# Antibody mutations at an acidic surface of a halobacterial enamine/imine deaminase

A glutamate on an exposed helix, flanked by further acidic side chains, marked the site on the enamine/imine deaminase from Halobacteria against which an antibody Fv was designed. No structure or outcome described here was tested experimentally; all are computational predictions.

Target sequence: MEPVTTDDAPSFTDLYSLPIGQGMIHGETLHAVQLAGDPETGEIVGDTMSEQTEQTLDNIEATLEAGGSSFDDVIKVTVYVTDLDSFDAFNDVYEQYVSEPYPVRCVVEVSNLAATAMVEVAVEAAV

Starting Fv: VH: EVQLVQSGAEVKKPGSSVKVSCKASGGTFRKYYISWVRQAPGQGLEWMGVIDLLRDITNYAQKFQGRVTITADESTSTAYMELSSLRSEDTAVYYCARRRRNYSETISWGQGTLVTVSS VL: NFMLTQPHSVSESPGKTVTISCTRSSGSITDYYVQWYQQRPGSAPTTVIYENNKRPSGVPDRFSGSIDSSSNSASLTISGLKTEDEADYYCQSFGSSILAMVFGGGTKLTVL

Here is the predicted structure of the unmutated complex.
């Protein structure tokens, strides 16, 4: 297993000594999970779904690039939101990052996410 | 401090093209979106398109798709909007507007460039 | 796609308060930031409110912005009206692409 790190996404290990990696490669797959954390402070950026989604997906893109991958190589996307009524706003942002053929995707409403997060995204990408 | 300085007014004939420049100072050029917005005489603001300078992605309003091209030159911190196949109804003031990606910052406007299309 | 609807004109006396509405036709007003621009005749727009309720440096605190999720609208409120506040005011939010700016039709404010 090979950890993937970048200064262009938040590192909760470096910022807060938390046991949370940025990305991990096993075999031919890169795994990354992000929310709308500021790359330098880790604090949640934005108070709307569209702003948080943009930061979240920028953090994922930076992690993918650091692992030698890209959104074009993403196979599966798992989306956690605190309010499915905001899904269209999420999707408006999301469509700017993906292209055909699209990754498989599921979207799940949860009762809460860390801090003020409205969205959290996990991806699995080919390397 | 942030300033957006646009090229000067132009008079054009129908069927020709115009290229308006927008030089940005202040901030890191790649961290911004730059939009182009026009305003015909006595009319409201009309969005034409945008460039995402970080990702090098453009998006155009459907009305202008095929006629507008937005580009940028990072070495000079300058964005460009070219509108082709000009018609009299393209007579307007053309503005650039700059929005910071992912960070709280006000939106800045250029001073505007009058483009007059007349025979 | 959506529209932002503003009143065509509003008027009020110096020293009074005016509120300009901006109603979003589809999608939630709370999902996207709203900006407000002031435009005096012959001039470029200038930002008076960004990110729903924030004022740029140099904008007086008598300008305020708010969001109302129940009516799916944004509002610009100008208290202590002055004659120099007479201008066109545009709300703006984001369209079906988060890159596309969508403007309201504009509101002419007259200070009598």
């Amino acid at each position: 297993m090979e950890p993937v790190t970048t200064d262009d996404a938040p590192s909760f290990t470096d910022l807060y000594s938390l046991p949370i990696g940025q990305g991990m490669i096993h075999g031919e797959t890169l795994h990354a999970v992000q929310l709308a954390g500021d790359p330098e402070t880790g604090e949640i950026v934005g108070d709307t779904m569209s702003e948080q989604t943009e930061q979240t997906l920028d953090n994922i893109e930076a992690t993918l690039e650091a692992g030698g991958s890209s959104f074009d190589d993403v196979i599966k996307v798992t989306v956690y939101v605190t309010d499915l009524d905001s899904f269209d706003a999420f999707n408006d942002v999301y469509e700017q990052y993906v292209s055909e053929p699209y990754p498989v995707r599921c979207v799940v409403e949860v009762s809460n996410l860390a801090a003020t997060a409205m969205v959290e995204v996990a991806v699995e990408a080919a390397v | 401090e942030v300033q957006l300085v646009q090229s000067g007014a132009e008079v054009k004939k129908p069927g020709s093209s115009v290229k308006v420049s927008c030089k940005a100072s202040g901030g890191t050029f790649r961290k911004y979106y730059i939009s182009w917005v026009r305003q015909a005489p006595g009319q409201g603001l009309e969005w034409m398109g945008v460039i995402d300078l970080l990702r090098d992605i453009t998006n155009y309003a459907q009305k202008f798709q095929g006629r507008v091209t937005i580009t940028a030159d990072e070495s000079t911190s300058t964005a460009y909007m070219e509108l082709s196949s000009l018609r009299s109804e393209d007579t307007a003031v053309y503005y650039c507007a700059r929005r910071r990606r992912n960070y709280s910052e006000t939106i800045s406007w250029g001073q505007g460039t009058l483009v007059t299309v007349s025979s | 796609n959506f529209m932002l609807t503003q009143p065509h004109s509003v008027s009020e006396s110096p020293g009074k308060t005016v509120t300009i509405s901006c109603t979003r036709s589809s999608g939630s007003i709370t999902d996207y930031y709203v900006q407000w621009y002031q435009q005096r005749p012959g001039s470029a727009p200038t930002t008076v409110i960004y990110e729903n309720n924030k004022r740029p440096s140099g904008v007086p605190d008598r300008f305020s912005g708010s969001i109302d999720s129940s009516s799916n609208s944004a509002s610009l409120t100008i208290s202590g009206l002055k004659t120099e506040d007479e201008a066109d005011y545009y709300c703006q939010s984001f369209g079906s692409s988060i890159l596309a700016m969508v403007f309201g039709g504009g509101t002419k404010l007259t200070v009598l």

Residues were numbered sequentially along each chain. The glutamate, target E54, initially met heavy-chain Y33 and N102. Each variant was built on, and compared with, the best design so far, termed the incumbent.

## Heavy-chain R55K

The predicted effect of heavy-chain R55K on binding was strongly detrimental. This CDR-H2 arginine had formed a salt bridge with target E61, hydrogen-bonded to the Q96 backbone and rested against Y97. The variant could not be placed reliably. Lysine retained the charge, suggesting that arginine's reach and branched hydrogen-bonding group mattered.

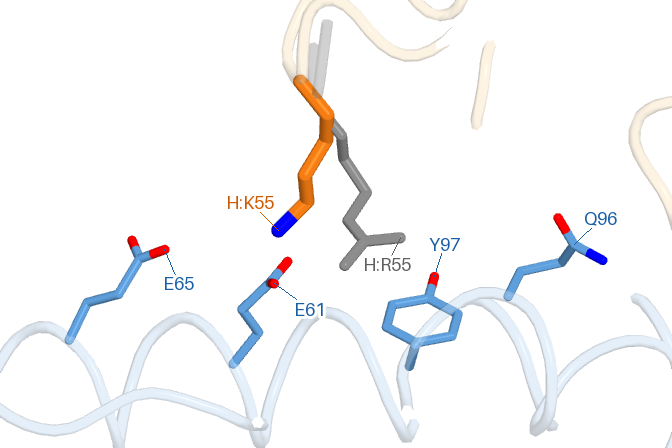
Heavy-chain R55K overlaid on the incumbent's pose near target E61, Q96 and Y97, with the old side chain gray, the new orange and target residues blue. Only one of the repeated predictions is pictured each time, with dashes for its possible hydrogen bonds; some don't hold up in repeat predictions, and the text doesn't count them.

## Light-chain D31R/Y32W/Y33M

Versus the incumbent, light-chain D31R/Y32W/Y33M was predicted to bind far more weakly. In CDR-L1, D31 had hydrogen-bonded to target S50 and S86, Y32 to target D92, and Y33 to target D47. No dependable pose emerged. Losing both tyrosine hydroxyls may have contributed, but the three effects were inseparable.

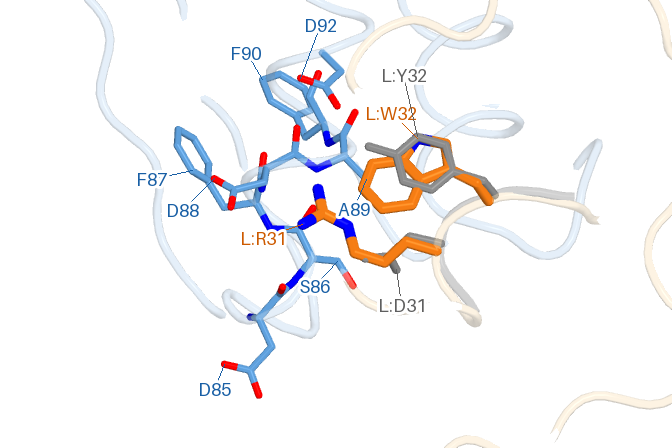
Light-chain D31R/Y32W overlaid on the incumbent's pose near target S86, A89 and D92.

## Light-chain S97D

Light-chain S97D yielded a looser predicted binder. The CDR-L3 serine had only grazed target Q96, and the variant's placement was uncertain. An added carboxylate may have been repelled by the acidic surface.

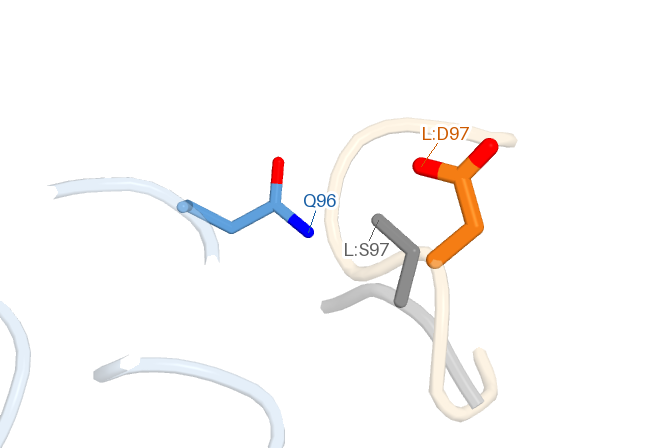
Light-chain S97D beside target Q96.

## Heavy-chain N102H and light-chain L99Y

The modelled effect of heavy-chain N102H with light-chain L99Y was severely detrimental. The CDR-H3 asparagine had hydrogen-bonded to target D58 and lain against E54 and Q55, while the CDR-L3 leucine had contacted target Q96. Either larger ring might have crowded the interface, though no reliable structure showed this.

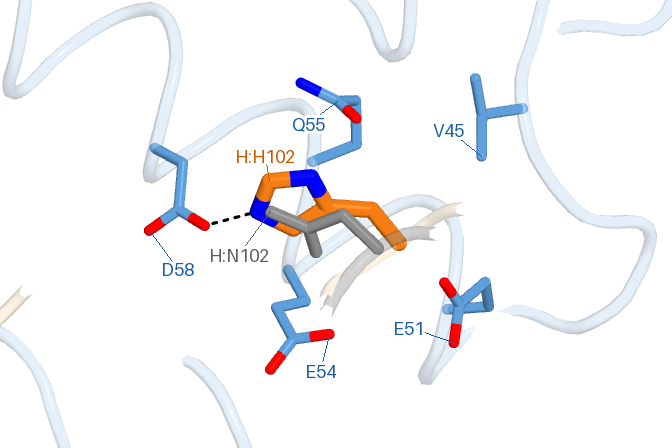
Heavy-chain N102H near target E54, Q55 and D58.

## Heavy-chain R55S/N102Q and light-chain L99I

Heavy-chain R55S/N102Q with light-chain L99I was expected to bind much more weakly than the incumbent. The binding mode was unresolved. Serine could not reproduce arginine's salt bridge to target E61, and the two conservative mutations may also have disturbed the fit at target D58 and Q96.

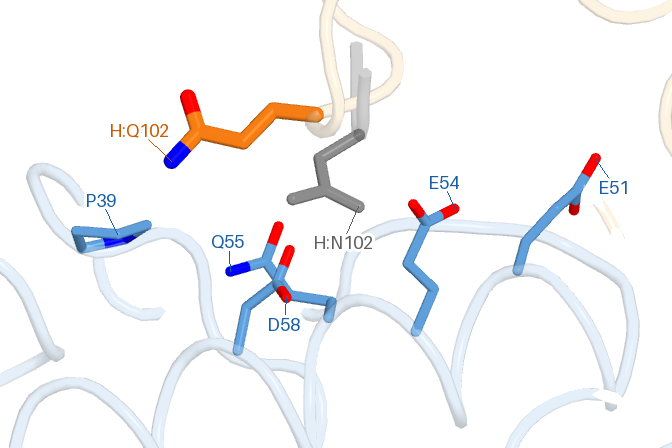
Heavy-chain N102Q near target E54, Q55 and D58.

## Heavy-chain N102G and light-chain L99R

Heavy-chain N102G with light-chain L99R produced a far looser binder in the prediction, without a credible pose. Glycine removed the amide that had bonded to target D58, and arginine replaced the nonpolar side chain against target Q96. Added positive charge was apparently no guarantee of improvement.

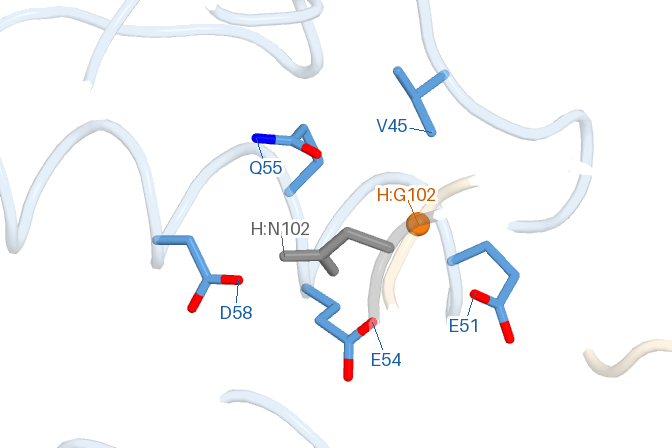
Heavy-chain N102G near target E54, Q55 and D58.

## Heavy-chain I57Q and light-chain Y32S

The computed effect of heavy-chain I57Q with light-chain Y32S was detrimental. The CDR-H2 isoleucine had scarcely reached target Q96, whereas the tyrosine had covered target S50 and A89 and bonded to D92. Losing the tyrosine seemed the likelier cause, although the new geometry remained uncertain.

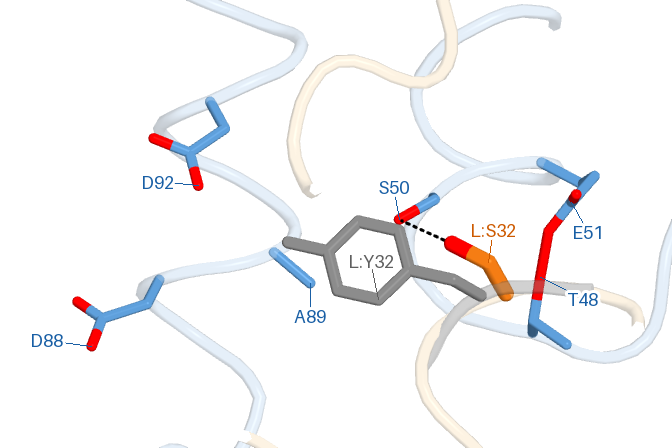
Light-chain Y32S near target S50, A89 and D92.

## Heavy-chain Y103R and light-chain T30R

Versus the incumbent, heavy-chain Y103R with light-chain T30R was predicted to be much the stronger binder, and both mutations were carried forward. In CDR-L1, a glancing contact with target T48 gave way to a salt bridge with D83. In CDR-H3, the tyrosine had brushed target E51, while the arginine brushed E40 and V45. Long cationic side chains plausibly suited these underused positions near acidic loops, although neither mutation was tested alone.

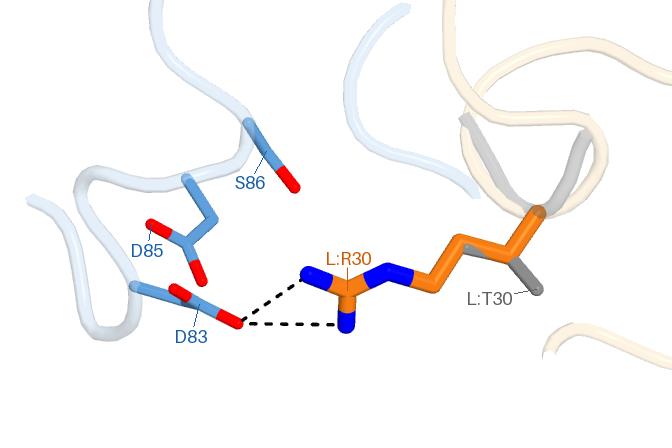
Light-chain T30R near target D83, D85 and S86.

## Heavy-chain R55N and light-chain G95Q

Heavy-chain R55N with light-chain G95Q yielded a much looser modelled binder, whose orientation was unclear. Short, neutral asparagine could not maintain the salt bridge with target E61. Glutamine also added bulk where the CDR-L3 glycine had skimmed target D92.

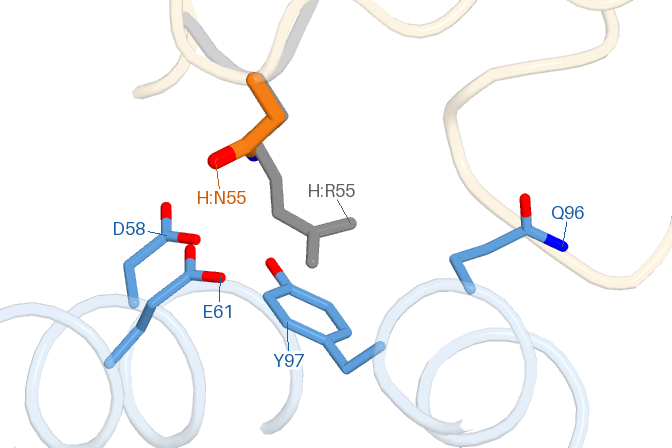
Heavy-chain R55N overlaid on the incumbent's pose near target E61, Q96 and Y97.

## Light-chain R30W/L99H

The effect of light-chain R30W/L99H on predicted binding was unfavorable. Tryptophan gave up the salt bridge with target D83 and merely grazed T48, while histidine traded a marginal contact with target Q96 for one with E54. The lost charge pair offered the simplest explanation.

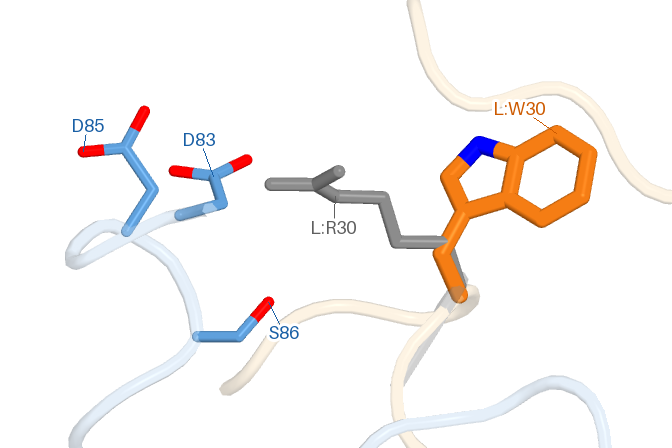
Light-chain R30W near target D83, D85 and S86.

## Heavy-chain I57Q and light-chain S96H/I98H

Heavy-chain I57Q with light-chain S96H/I98H was computed to be the stronger binder and became the incumbent. In CDR-L3, H98 kept isoleucine's packing against target V93, extended it to Q96 and hydrogen-bonded to E54. Light-chain H96 and heavy-chain Q57 made only faint contacts, with target D92 and Q96 respectively. The added interactions may have outweighed a hydrogen bond lost between the light-chain D31 backbone and target S50.

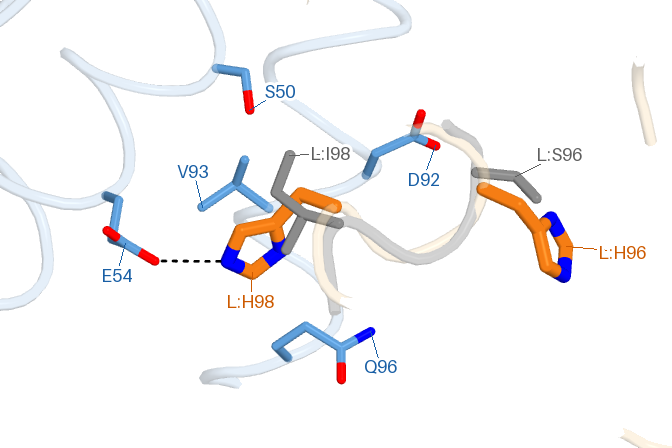
Light-chain S96H/I98H near target E54, D92, V93 and Q96.

## Light-chain S97G

Light-chain S97G yielded a tighter predicted binder and was retained. Serine had lightly touched target D92 and Q96, whereas glycine bonded to D92 through its backbone. Light-chain D31 regained its lost bond, heavy-chain R101 settled against target E54, and light-chain H98 shifted from target V93 and Q96 to S50. Glycine's flexibility probably allowed a backbone approach that neither serine nor aspartate favored.

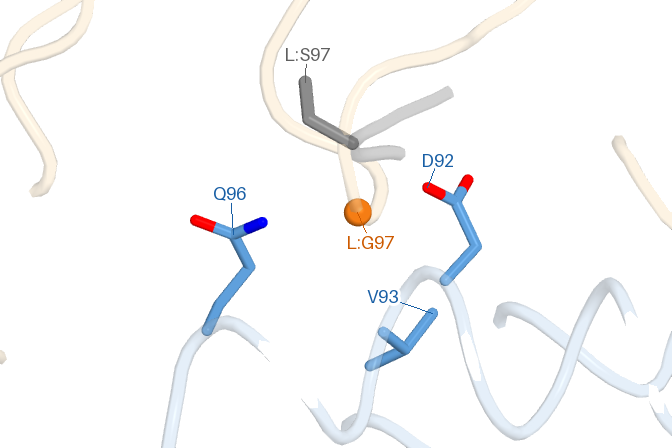
Light-chain S97G near target D92, V93 and Q96.

## Heavy-chain Y33I/R99L and light-chain G97S

The modelled effect of heavy-chain Y33I/R99L with light-chain G97S was highly detrimental, and no trustworthy pose remained. The mutations removed the CDR-H1 tyrosine bonded to target E54, a CDR-H3 positive charge near that same glutamate, and the glycine bonded to target D92. Any of these losses could have contributed.

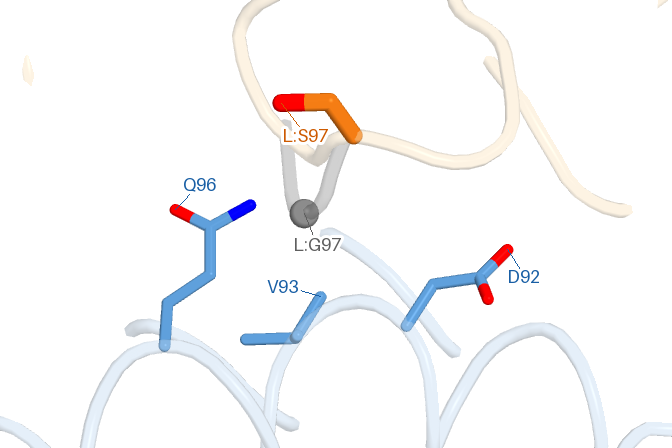
Light-chain G97S near target D92, V93 and Q96.

## Heavy-chain Q57I and light-chain H98L

Heavy-chain Q57I with light-chain H98L was predicted to bind more strongly than the incumbent, which it replaced. The histidine had by then been hydrogen-bonding to target E51 and E54; leucine instead lay against S50, E51 and E54. Heavy-chain R99 gained a salt bridge with target E51, perhaps because histidine no longer competed for that carboxylate. The restored isoleucine made no persistent contact, pointing to leucine as the cause without isolating it.

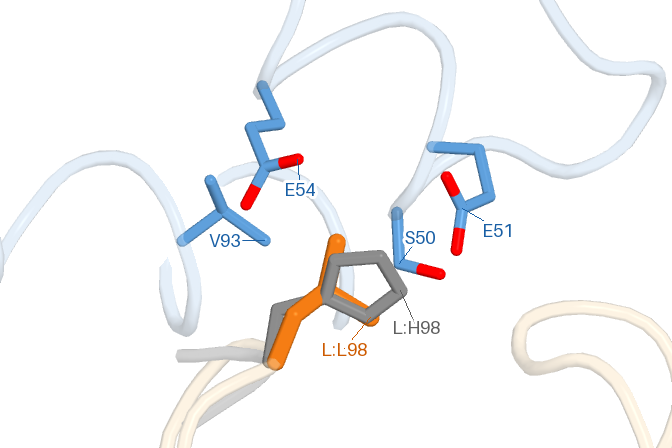
Light-chain H98L near target S50, E51 and E54.

## Light-chain H96N

Light-chain H96N yielded a binder predicted to be roughly equivalent to the incumbent and was not adopted. Histidine had only skirted target D92 and Q96; asparagine hydrogen-bonded to both, reaching D92 through its backbone. Heavy-chain R103, however, lost a salt bridge with target E40, possibly cancelling the gain.

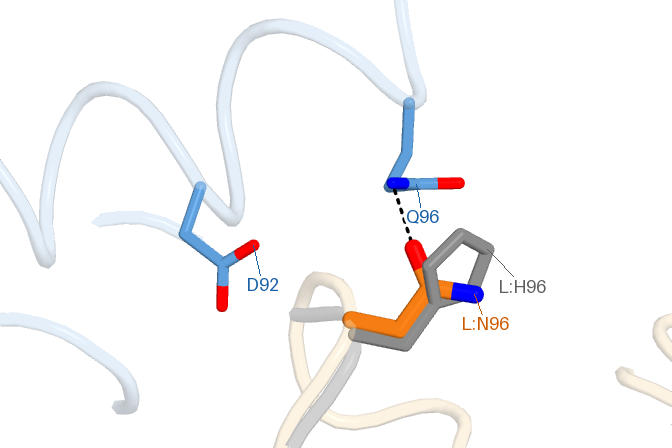
Light-chain H96N near target D92 and Q96.

## Light-chain D31R/Y33F

The computed effect of light-chain D31R/Y33F was strongly detrimental, leaving the complex poorly defined. Phenylalanine lacked the hydroxyl of the tyrosine that had bonded to target D47, and arginine may have been too large for aspartate's place among target S50, S86 and A89. Both variants containing D31R fared badly, but both also removed that hydroxyl.

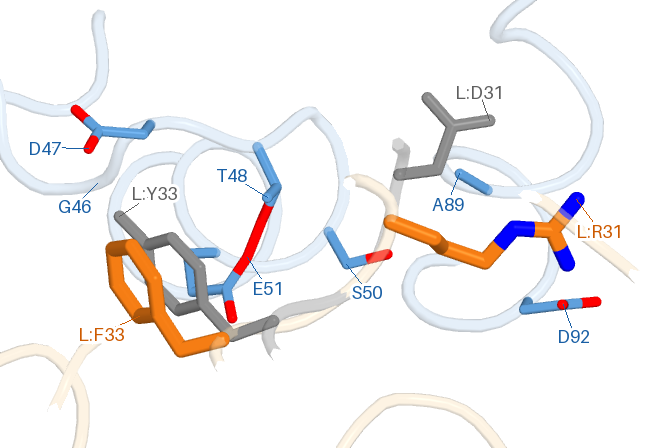
Light-chain D31R/Y33F near target D47, T48, S50 and A89.

## Heavy-chain Y103R and light-chain T30R/S96H/S97G/I98L

The best design overall carried heavy-chain Y103R and light-chain T30R/S96H/S97G/I98L. It was predicted to bind far better than the starting Fv, through a confidently modelled interface.

Final Fv: VH: EVQLVQSGAEVKKPGSSVKVSCKASGGTFRKYYISWVRQAPGQGLEWMGVIDLLRDITNYAQKFQGRVTITADESTSTAYMELSSLRSEDTAVYYCARRRRNRSETISWGQGTLVTVSS VL: NFMLTQPHSVSESPGKTVTISCTRSSGSIRDYYVQWYQQRPGSAPTTVIYENNKRPSGVPDRFSGSIDSSSNSASLTISGLKTEDEADYYCQSFGHGLLAMVFGGGTKLTVL

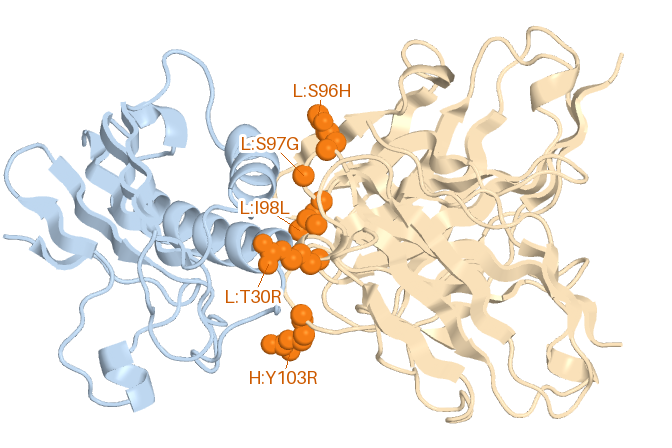
The final complex, with the target pale blue, the binder pale orange and side chains differing from the start as orange spheres.

The predictions favored arginines placed within reach of target carboxylates. Heavy-chain R55 paired with target E61, R99 with target E51, R101 with target D58, and R103 with target D38 and E40, while light-chain R30 paired with target D83.

They also favored tyrosines that both packed and hydrogen-bonded, at heavy-chain 33 and light-chain 32 and 33, alongside the compact polar residues heavy-chain N102 and light-chain D31. CDR-L3 fared best with glycine at 97, presenting its backbone to target D92, and leucines at 98 and 99 against the target helices.

The changes to avoid were replacing heavy-chain R55, even with lysine, and placing aspartate at light-chain 97. On the less direct evidence of combined mutations, the predictions also disfavored removing the hydrogen-bonding tyrosines or altering heavy-chain N102 and light-chain D31.